Researcher: The target is a Grx4 family monothiol glutaredoxin from a Marinimicrobia bacterium: MVFIKGTKEMPMCGFSATVVNILNMYNLDYEFTNVLEDPNIRLKLSEFSNWPTIPQLFHNGELIGGCDITVELHNSGELKKIFEQ

The starting binder is a nanobody, numbered sequentially along its chain: QVKLQESGGGLVQPGESLTLSCAVSVRVSDIDLMGWYRQAPGKQREMVASINKGGLTFYLDSVKGRFTVSRDNTKNTVKLQMNSLKPEDTAIYYCNAAEREGLDSYDYWGQGTQVTVSS

The two are predicted to dock like this:
């Protein structure tokens, strides 16, 4: 699951676009939630995850991180290992 | 509030190189995320490369190893070095700046510069 601004086809900010482009490289069937559809989603997500920004990437119910962490994990090869679990 | 202006596009032969520059109206080191996008005729705009405030980079898989994004704080620009250009790289290239404040984000776009790689 990834929480983004926009859709997988049309991310609406550079941060969300970066994460979506990374995820698409892994040929994953991942779910997304567009936080712009309901302002309460952003508020509840921030309270739940204790993460202050969008996007937010979750794997198996656990927060991986936002844009910068996702890029770091991708570039190091660690993100591939996470998705293989 | 952020103004962006691309330059450096042109017509080149396959295998040649171009350097795109994006002039930024604010300190380039203060911007959370800079990106380069491209749009070919009849296609959707796609992210090509990005660089964050700390210098962390991302590249589209098809350009990785050929393109390099960088910040030039002296000239207050973001550059895209494009090597080994191919006809499929033909597009209008756009500079993007993304800033965030909490859960809110703001994107700014340049007007674009044409890159044409003849086949």
């Amino acid at each position: 699951m990834v929480f983004i601004k926009g859709t997988k086809e049309m991310p609406m900010c550079g941060f969300s676009a970066t994460v979506v482009n990374i995820l698409n490289m892994y040929n994953l069937d991942y779910e997304f939630t567009n936080v712009l559809e309901d302002p309460n989603i952003r508020l509840k997500l921030s309270e739940f995850s204790n993460w202050p920004t969008i996007p937010q990437l979750f794997h198996n119910g656990e927060l991986i991180g936002g844009c910068d962490i996702t890029v770091e994990l991708h570039n190091s090869g660690e993100l591939k290992k996470i998705f293989e679990q | 509030q952020v103004k962006l202006q691309e330059s450096g596009g042109g017509l080149v032969q396959p295998g040649e190189s171009l350097t795109l520059s994006c002039a930024v109206s604010v300190r380039v080191s203060d911007i959370d995320l800079m990106g380069w996008y491209r749009q070919a005729p009849g296609k959707q705009r796609e992210m090509v490369a990005s660089i964050n405030k700390g210098g962390l980079t991302f590249y589209l898989d098809s350009v990785k190893g050929r393109f390099t994004v960088s910040r030039d704080n002296t000239k207050n620009t973001v550059k895209l070095q494009m090597n080994s250009l191919k006809p499929e790289d033909t597009a209008i290239y756009y500079c993007n700046a993304a800033e965030r404040e909490g859960l809110d984000s703001y994107d700014y776009w340049g007007q674009g510069t044409q890159v044409t790689v003849s086949s």

Where do they meet?

Modeller: The binder's CDR1 and CDR3 loops gather around target Phe15, with CDR3 also reaching target Lys5 and Arg42. CDR2 lies against the target helices bearing Thr18, Ile22, Asp68 and Val71. All structures and mutation effects here are computed predictions, not measurements.

Researcher: Is complex formation favoured by leucine in place of binder Asn96, phenylalanine for Ala98, isoleucine for Glu99 and glutamine for Asp104?

Modeller: It is predicted to be strongly disfavoured, with no reliable pose. Ala98 originally sits against target Phe15, where a ring may not fit, and glutamine cannot keep Asp104's salt bridge to target Arg42. No single cause is isolated.

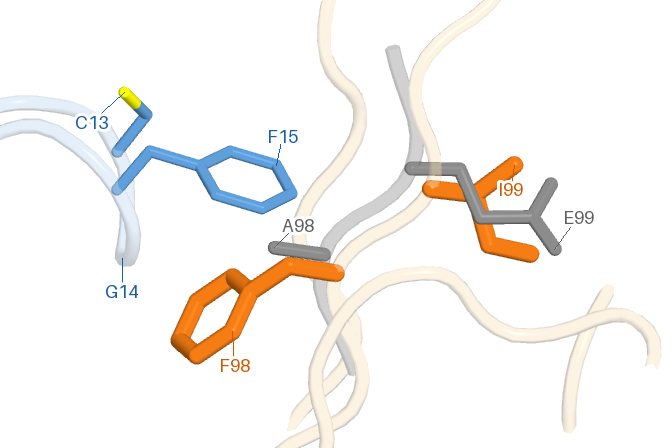
Phenylalanine for Ala98 and isoleucine for Glu99, with old side chains gray, new ones orange, and target Cys13, Gly14 and Phe15 blue. Each close-up shows one of several predicted models, with close polar atoms joined by dashes; the text counts only contacts that most of the models share.

Researcher: Do leucine in place of Glu99 and tyrosine in place of Arg100 improve complementarity?

Modeller: Yes, predicted binding improves. Tyr100 keeps arginine's contacts with target Phe15 and Thr53 and adds a hydrogen bond to the target's Ile54 backbone, while position 99 still only grazes Phe15. Binder Leu103 gains target Pro52, and binder Phe58 loses target His74. Both mutations carry forward into the reference, the best design so far.

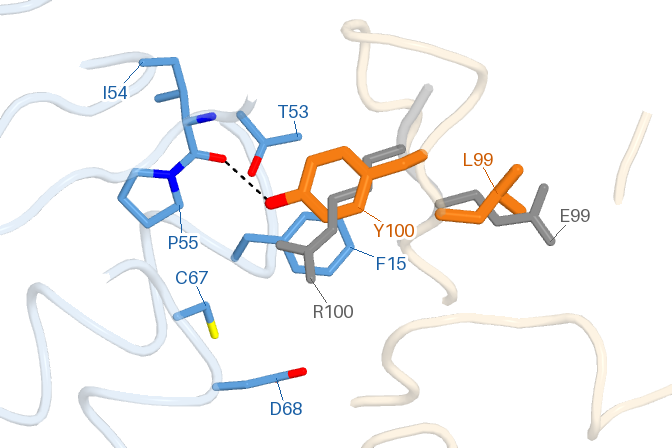
Tyrosine for Arg100 and leucine for Glu99, with target Phe15, Thr53 and Ile54.

Researcher: Which way does affinity move with isoleucine in place of Tyr59?

Modeller: Predicted affinity stays about level. Either side chain only brushes target Met25, and the reference keeps tyrosine.

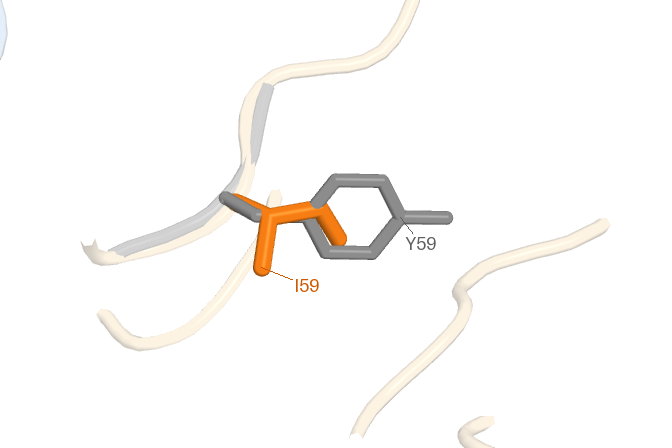
Isoleucine for Tyr59, with no target residue close enough to draw.

Researcher: Do tyrosine in place of Leu33 and valine in place of Tyr100 make a better or worse binder?

Modeller: A far worse one in the prediction, with no dependable placement. Tyrosine may crowd Leu33's spot against target Gly14 and Phe15, while valine lacks Tyr100's reach and hydroxyl. Either could be responsible.

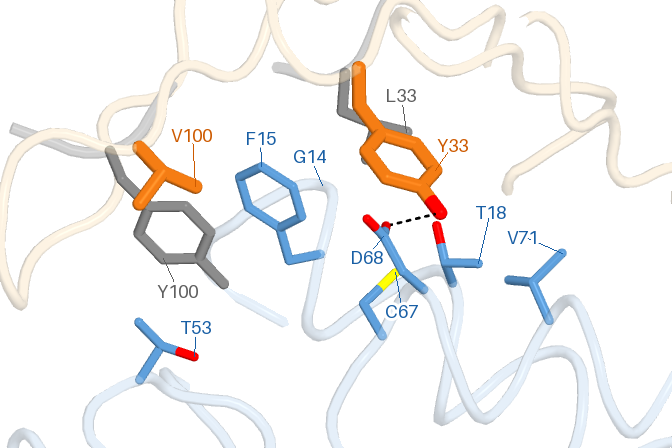
Tyrosine for Leu33 and valine for Tyr100, with target Gly14, Phe15 and Thr53.

Researcher: My budget covers only improved binders. Does a mutant with aspartate in place of Leu99, arginine for Tyr100, proline for Leu103 and serine for Asp107 qualify?

Modeller: It doesn't; expected binding falls sharply, and the new contacts are uncertain. In the reference, Leu103 meets target Pro52, while Asp107 touches target Cys13 and hydrogen bonds to the target's Gly14 backbone. Changing these along with Tyr100 may unsettle CDR3.

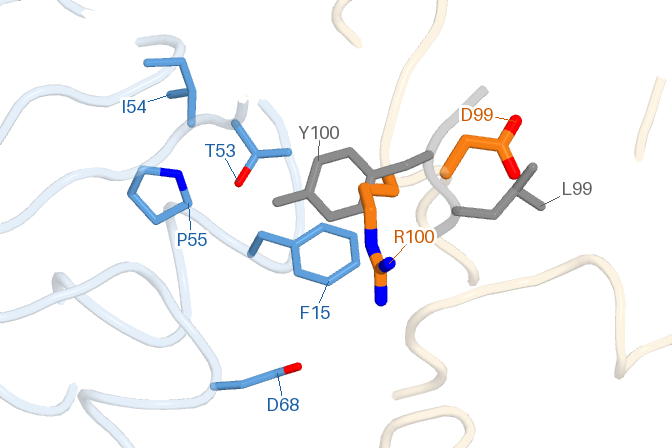
Arginine for Tyr100 and aspartate for Leu99, with target Phe15, Thr53 and Asp68.

Researcher: Is the complex favoured by tyrosine in place of Asn52, arginine for Asn96, leucine for Tyr100 and aspartate for Leu103?

Modeller: It is heavily disfavoured as modelled, and no pose is trustworthy. The mutant replaces side chains that hydrogen bond to target Asp68 and Ile54, and puts a charge where Leu103 meets the target's nonpolar Pro52. These possible costs cannot be separated.

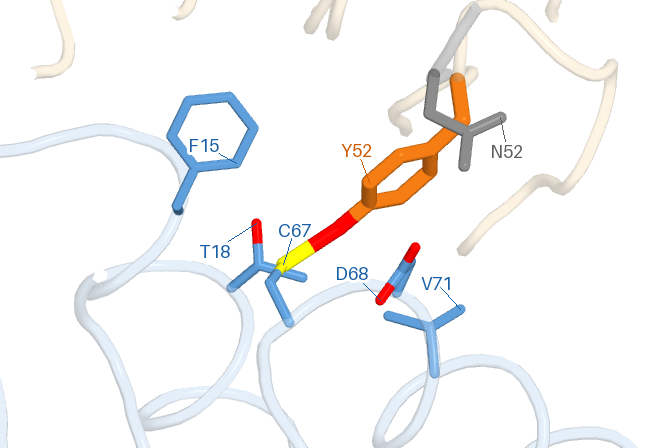
Tyrosine for Asn52, with target Cys67, Asp68 and Val71.

Researcher: Do lysine in place of Ser50 and glutamate in place of Ala98 improve the fit?

Modeller: No, computed binding worsens greatly, leaving the arrangement unresolved. Ser50 skims target Thr18 and Ala98 rests on target Phe15, so long, charged replacements probably lack room or access to water.

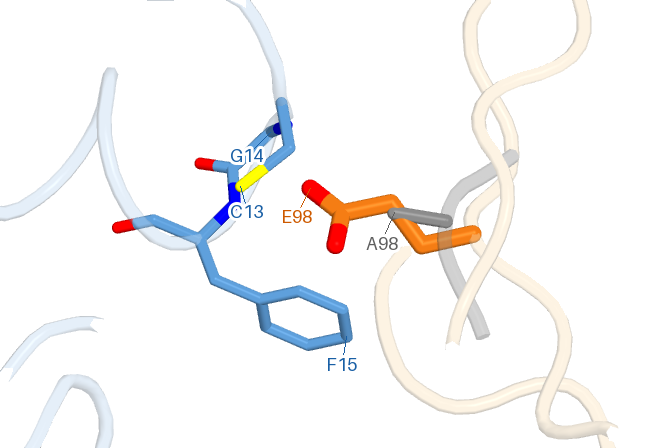
Glutamate for Ala98, laid onto the reference's pose, with target Cys13, Gly14 and Phe15.

Researcher: Where does affinity go with leucine in place of Met34, arginine for Tyr100, proline for Leu103 and aspartate for Ser105?

Modeller: Downward, by prediction. Yet Arg100 retains tyrosine's contacts, Pro103 trades target Pro52 for a backbone hydrogen bond to target Arg42, and Asp105 turns a hydrogen bond with target Lys5 into a salt bridge. Position 34 stays off the interface. The contacts don't explain the decline.

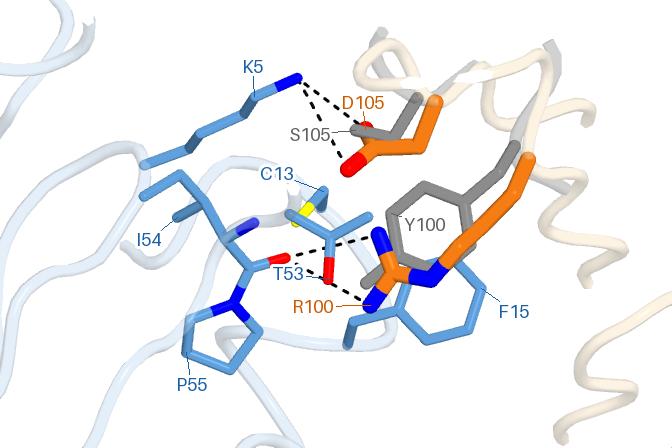
Arginine for Tyr100 and aspartate for Ser105, with target Lys5, Phe15 and Ile54.

Researcher: Is the binder better or worse with leucine in place of Phe58 and lysine in place of Asp104?

Modeller: Neither; predicted binding is comparable, so the reference stands. Leu58 keeps target Ile22 and gains Val71 while giving up Thr18, Asn21 and Met25. In this reference Asp104 hardly reaches target Lys5 or Arg42, and the same holds for lysine, perhaps explaining why charge reversal is tolerated.

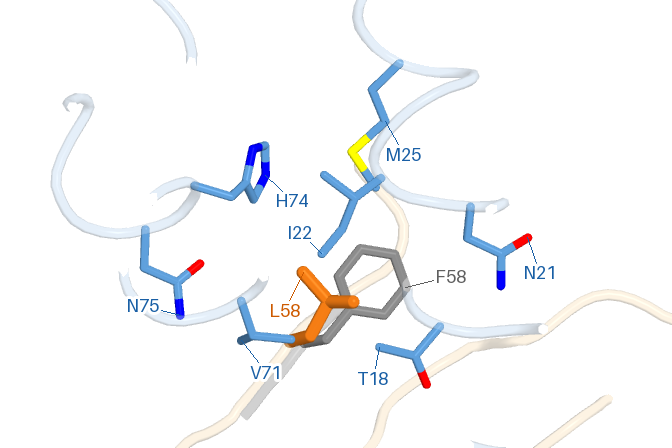
Leucine for Phe58, with target Thr18, Ile22, Met25 and Val71.

Researcher: Does a mutant with leucine in place of both Val28 and Asn52, methionine for Phe58 and alanine for Leu103 earn a place in my budget?

Modeller: It does; modelled binding rises, making this the reference. Leu52 exchanges a hydrogen bond to target Asp68 for packing against Asp68 and Val71, which plausibly suits that partly nonpolar helix face. Flexible Met58 lies along target Thr18, Asn21 and Ile22. Ala103 keeps target Pro52 and adds a backbone hydrogen bond to target Arg42, while Leu28 makes no lasting contact. Elsewhere, binder Ser50 hydrogen bonds to target Thr18, and binder Met47 gains target Gly14 and Asn21. Credit belongs to the set.

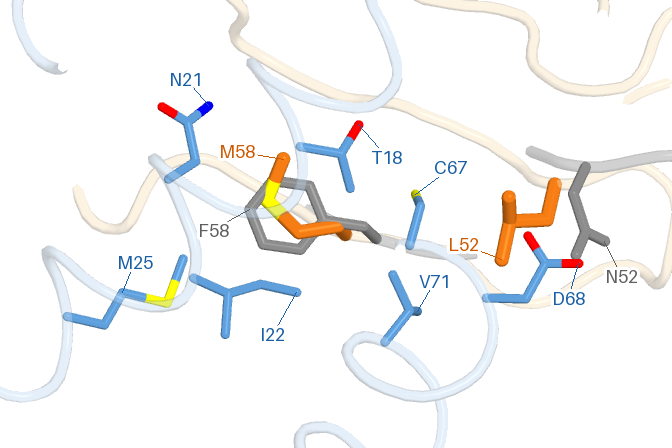
Methionine for Phe58 and leucine for Asn52, with target Thr18, Ile22, Asp68 and Val71.

Researcher: Is complex formation favoured by arginine in place of Tyr100 alone?

Modeller: Disfavoured, according to the prediction. Arginine stays on target Phe15 and forms a salt bridge with target Asp68, but loses Thr53 and the Ile54 hydrogen bond. An aromatic ring with a polar tip seems to suit this spot better than a flexible, charged chain.

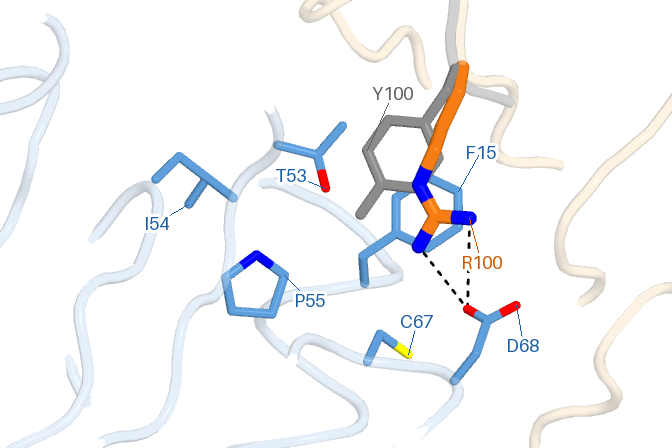
Arginine for Tyr100, with target Phe15, Thr53, Ile54 and Asp68.

Researcher: Do valine in place of Leu33 and serine in place of Asp104 improve complementarity?

Modeller: No, predicted binding is much weaker. The shorter valine keeps target Phe15 but loses Gly14, and serine forfeits the salt bridge that Asp104 makes with target Arg42 in this reference. Binder Met47 also loses target Gly14 and Asn21. Either mutation could contribute.

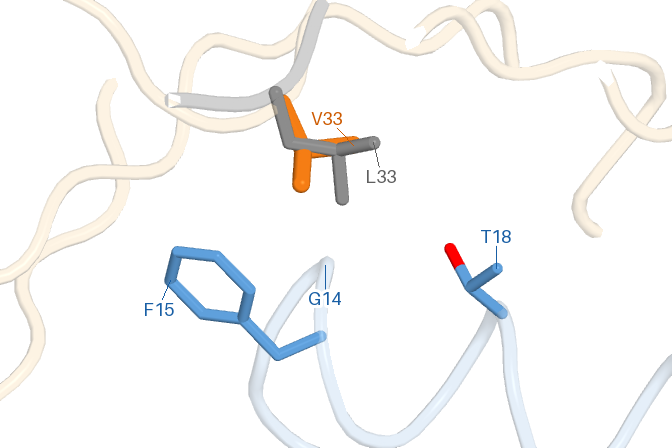
Valine for Leu33, with target Gly14, Phe15 and Thr18.

Researcher: Which direction does affinity take with glycine in place of Ser50 and leucine in place of Tyr100?

Modeller: Computed affinity moves downward. Glycine drops the hydrogen bond to target Thr18, and leucine holds target Phe15 without Thr53 or Ile54. Losing either hydroxyl may matter.

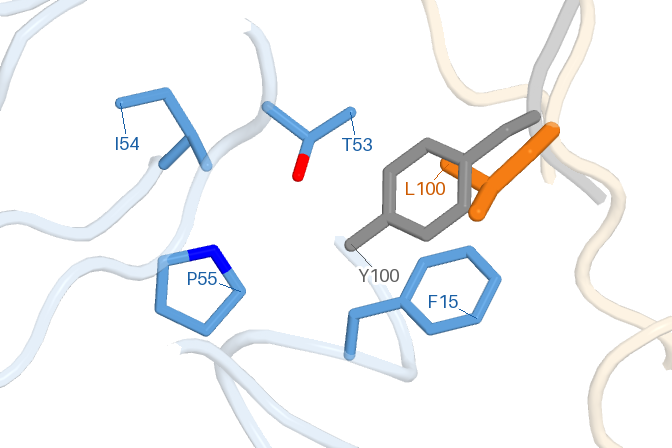
Leucine for Tyr100, with target Phe15, Thr53 and Ile54.

Researcher: Does tyrosine in place of Gly102 make a better or worse binder?

Modeller: Neither; expected binding is similar, and glycine stays. Both residues merely skirt target Thr53, so the ring apparently adds little.

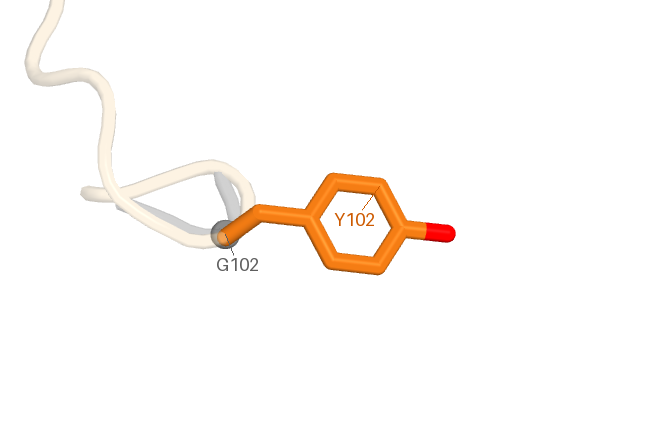
Tyrosine for Gly102, with no target residue near enough to show.

Researcher: Does isoleucine in place of Tyr59, on the present reference, qualify for my budget?

Modeller: It qualifies; predicted binding goes up, and the mutation joins the reference. Position 59 still only brushes target Met25, so the contacts don't reveal why a previously neutral mutation helps here.

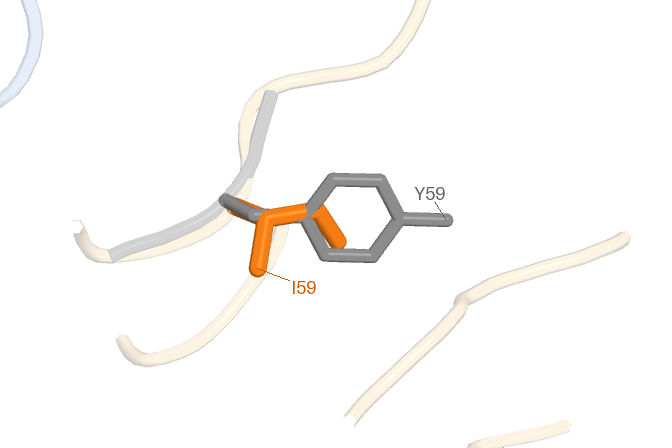
Isoleucine for Tyr59, with no target residue within drawing range.

Researcher: Is the complex favoured by valine in place of Leu33 and asparagine in place of Gly102?

Modeller: It is strongly disfavoured in the prediction. Val33 again loses target Gly14, and Asn102 loses a faint touch on target Thr53. Both valine mutants fare badly, suggesting leucine's reach matters, though neither isolates it.

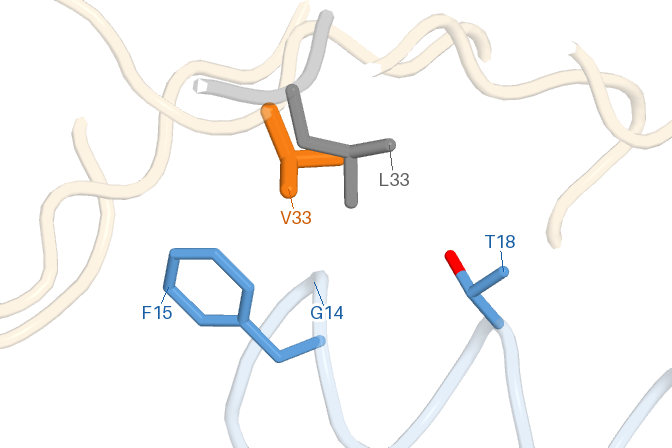
Valine for Leu33, beside target Gly14, Phe15 and Thr18.

Researcher: Does the fit improve with isoleucine in place of both Leu52 and Leu56, tyrosine for Thr57 and leucine for Met58?

Modeller: No, modelled binding drops steeply. Ile52 keeps its partners, and Tyr57 preserves the backbone hydrogen bond to target Asn75. However, Ile56 loses target Val71, and Leu58 loses target Thr18 and Asn21. Thinner helix coverage may be the cause, although Leu58 is tolerated in an earlier mutant.

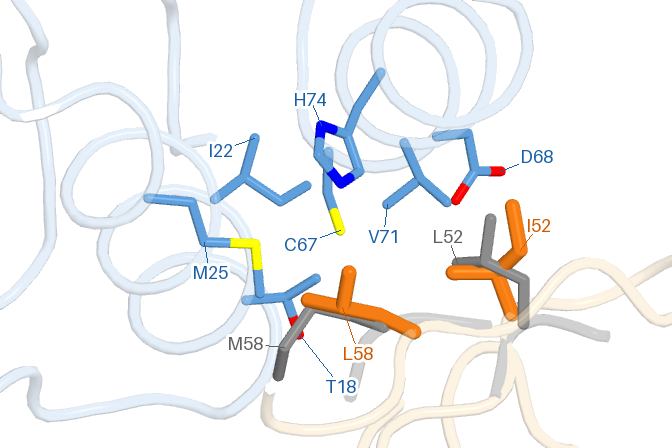
Leucine for Met58 and isoleucine for Leu52, with target Ile22, Met25, Asp68 and Val71.

Researcher: Which design is best overall?

Modeller: The one carrying Leu28, Leu52, Met58, Ile59, Leu99, Tyr100 and Ala103, which has a confidently modelled interface and is predicted to bind far better than the start: QVKLQESGGGLVQPGESLTLSCAVSVRLSDIDLMGWYRQAPGKQREMVASILKGGLTMILDSVKGRFTVSRDNTKNTVKLQMNSLKPEDTAIYYCNAALYEGADSYDYWGQGTQVTVSS

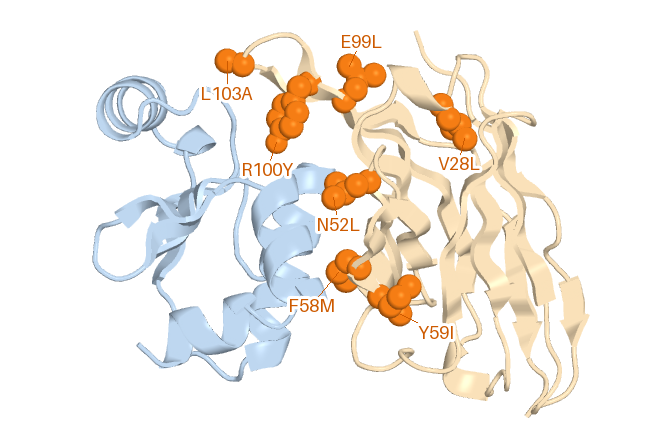
The final complex, with the target pale blue, the binder pale orange and mutated side chains as orange spheres.

Researcher: What does this target want from a binder?

Modeller: The predictions favour enclosing target Phe15 with leucine at binder position 33, a small residue at 98 and tyrosine at 100, which also reaches the target's Ile54 backbone. Of these, only tyrosine is supported by a lone mutation. Along the target helices, they favour nonpolar binder residues, Met47, Leu52, Leu56 and Met58, with Ser50 bonding to target Thr18. Binder Asp104, Ser105 and Asp107 supply polar links to target Arg42, Lys5 and Gly14, while the benefit of binder Ile59 depends on the surrounding sequence.

They argue against arginine at 100 and, less certainly because the mutations come in groups, against shortening or enlarging Leu33, adding bulk or charge at 50 or 98, and reworking much of CDR2's packing at once.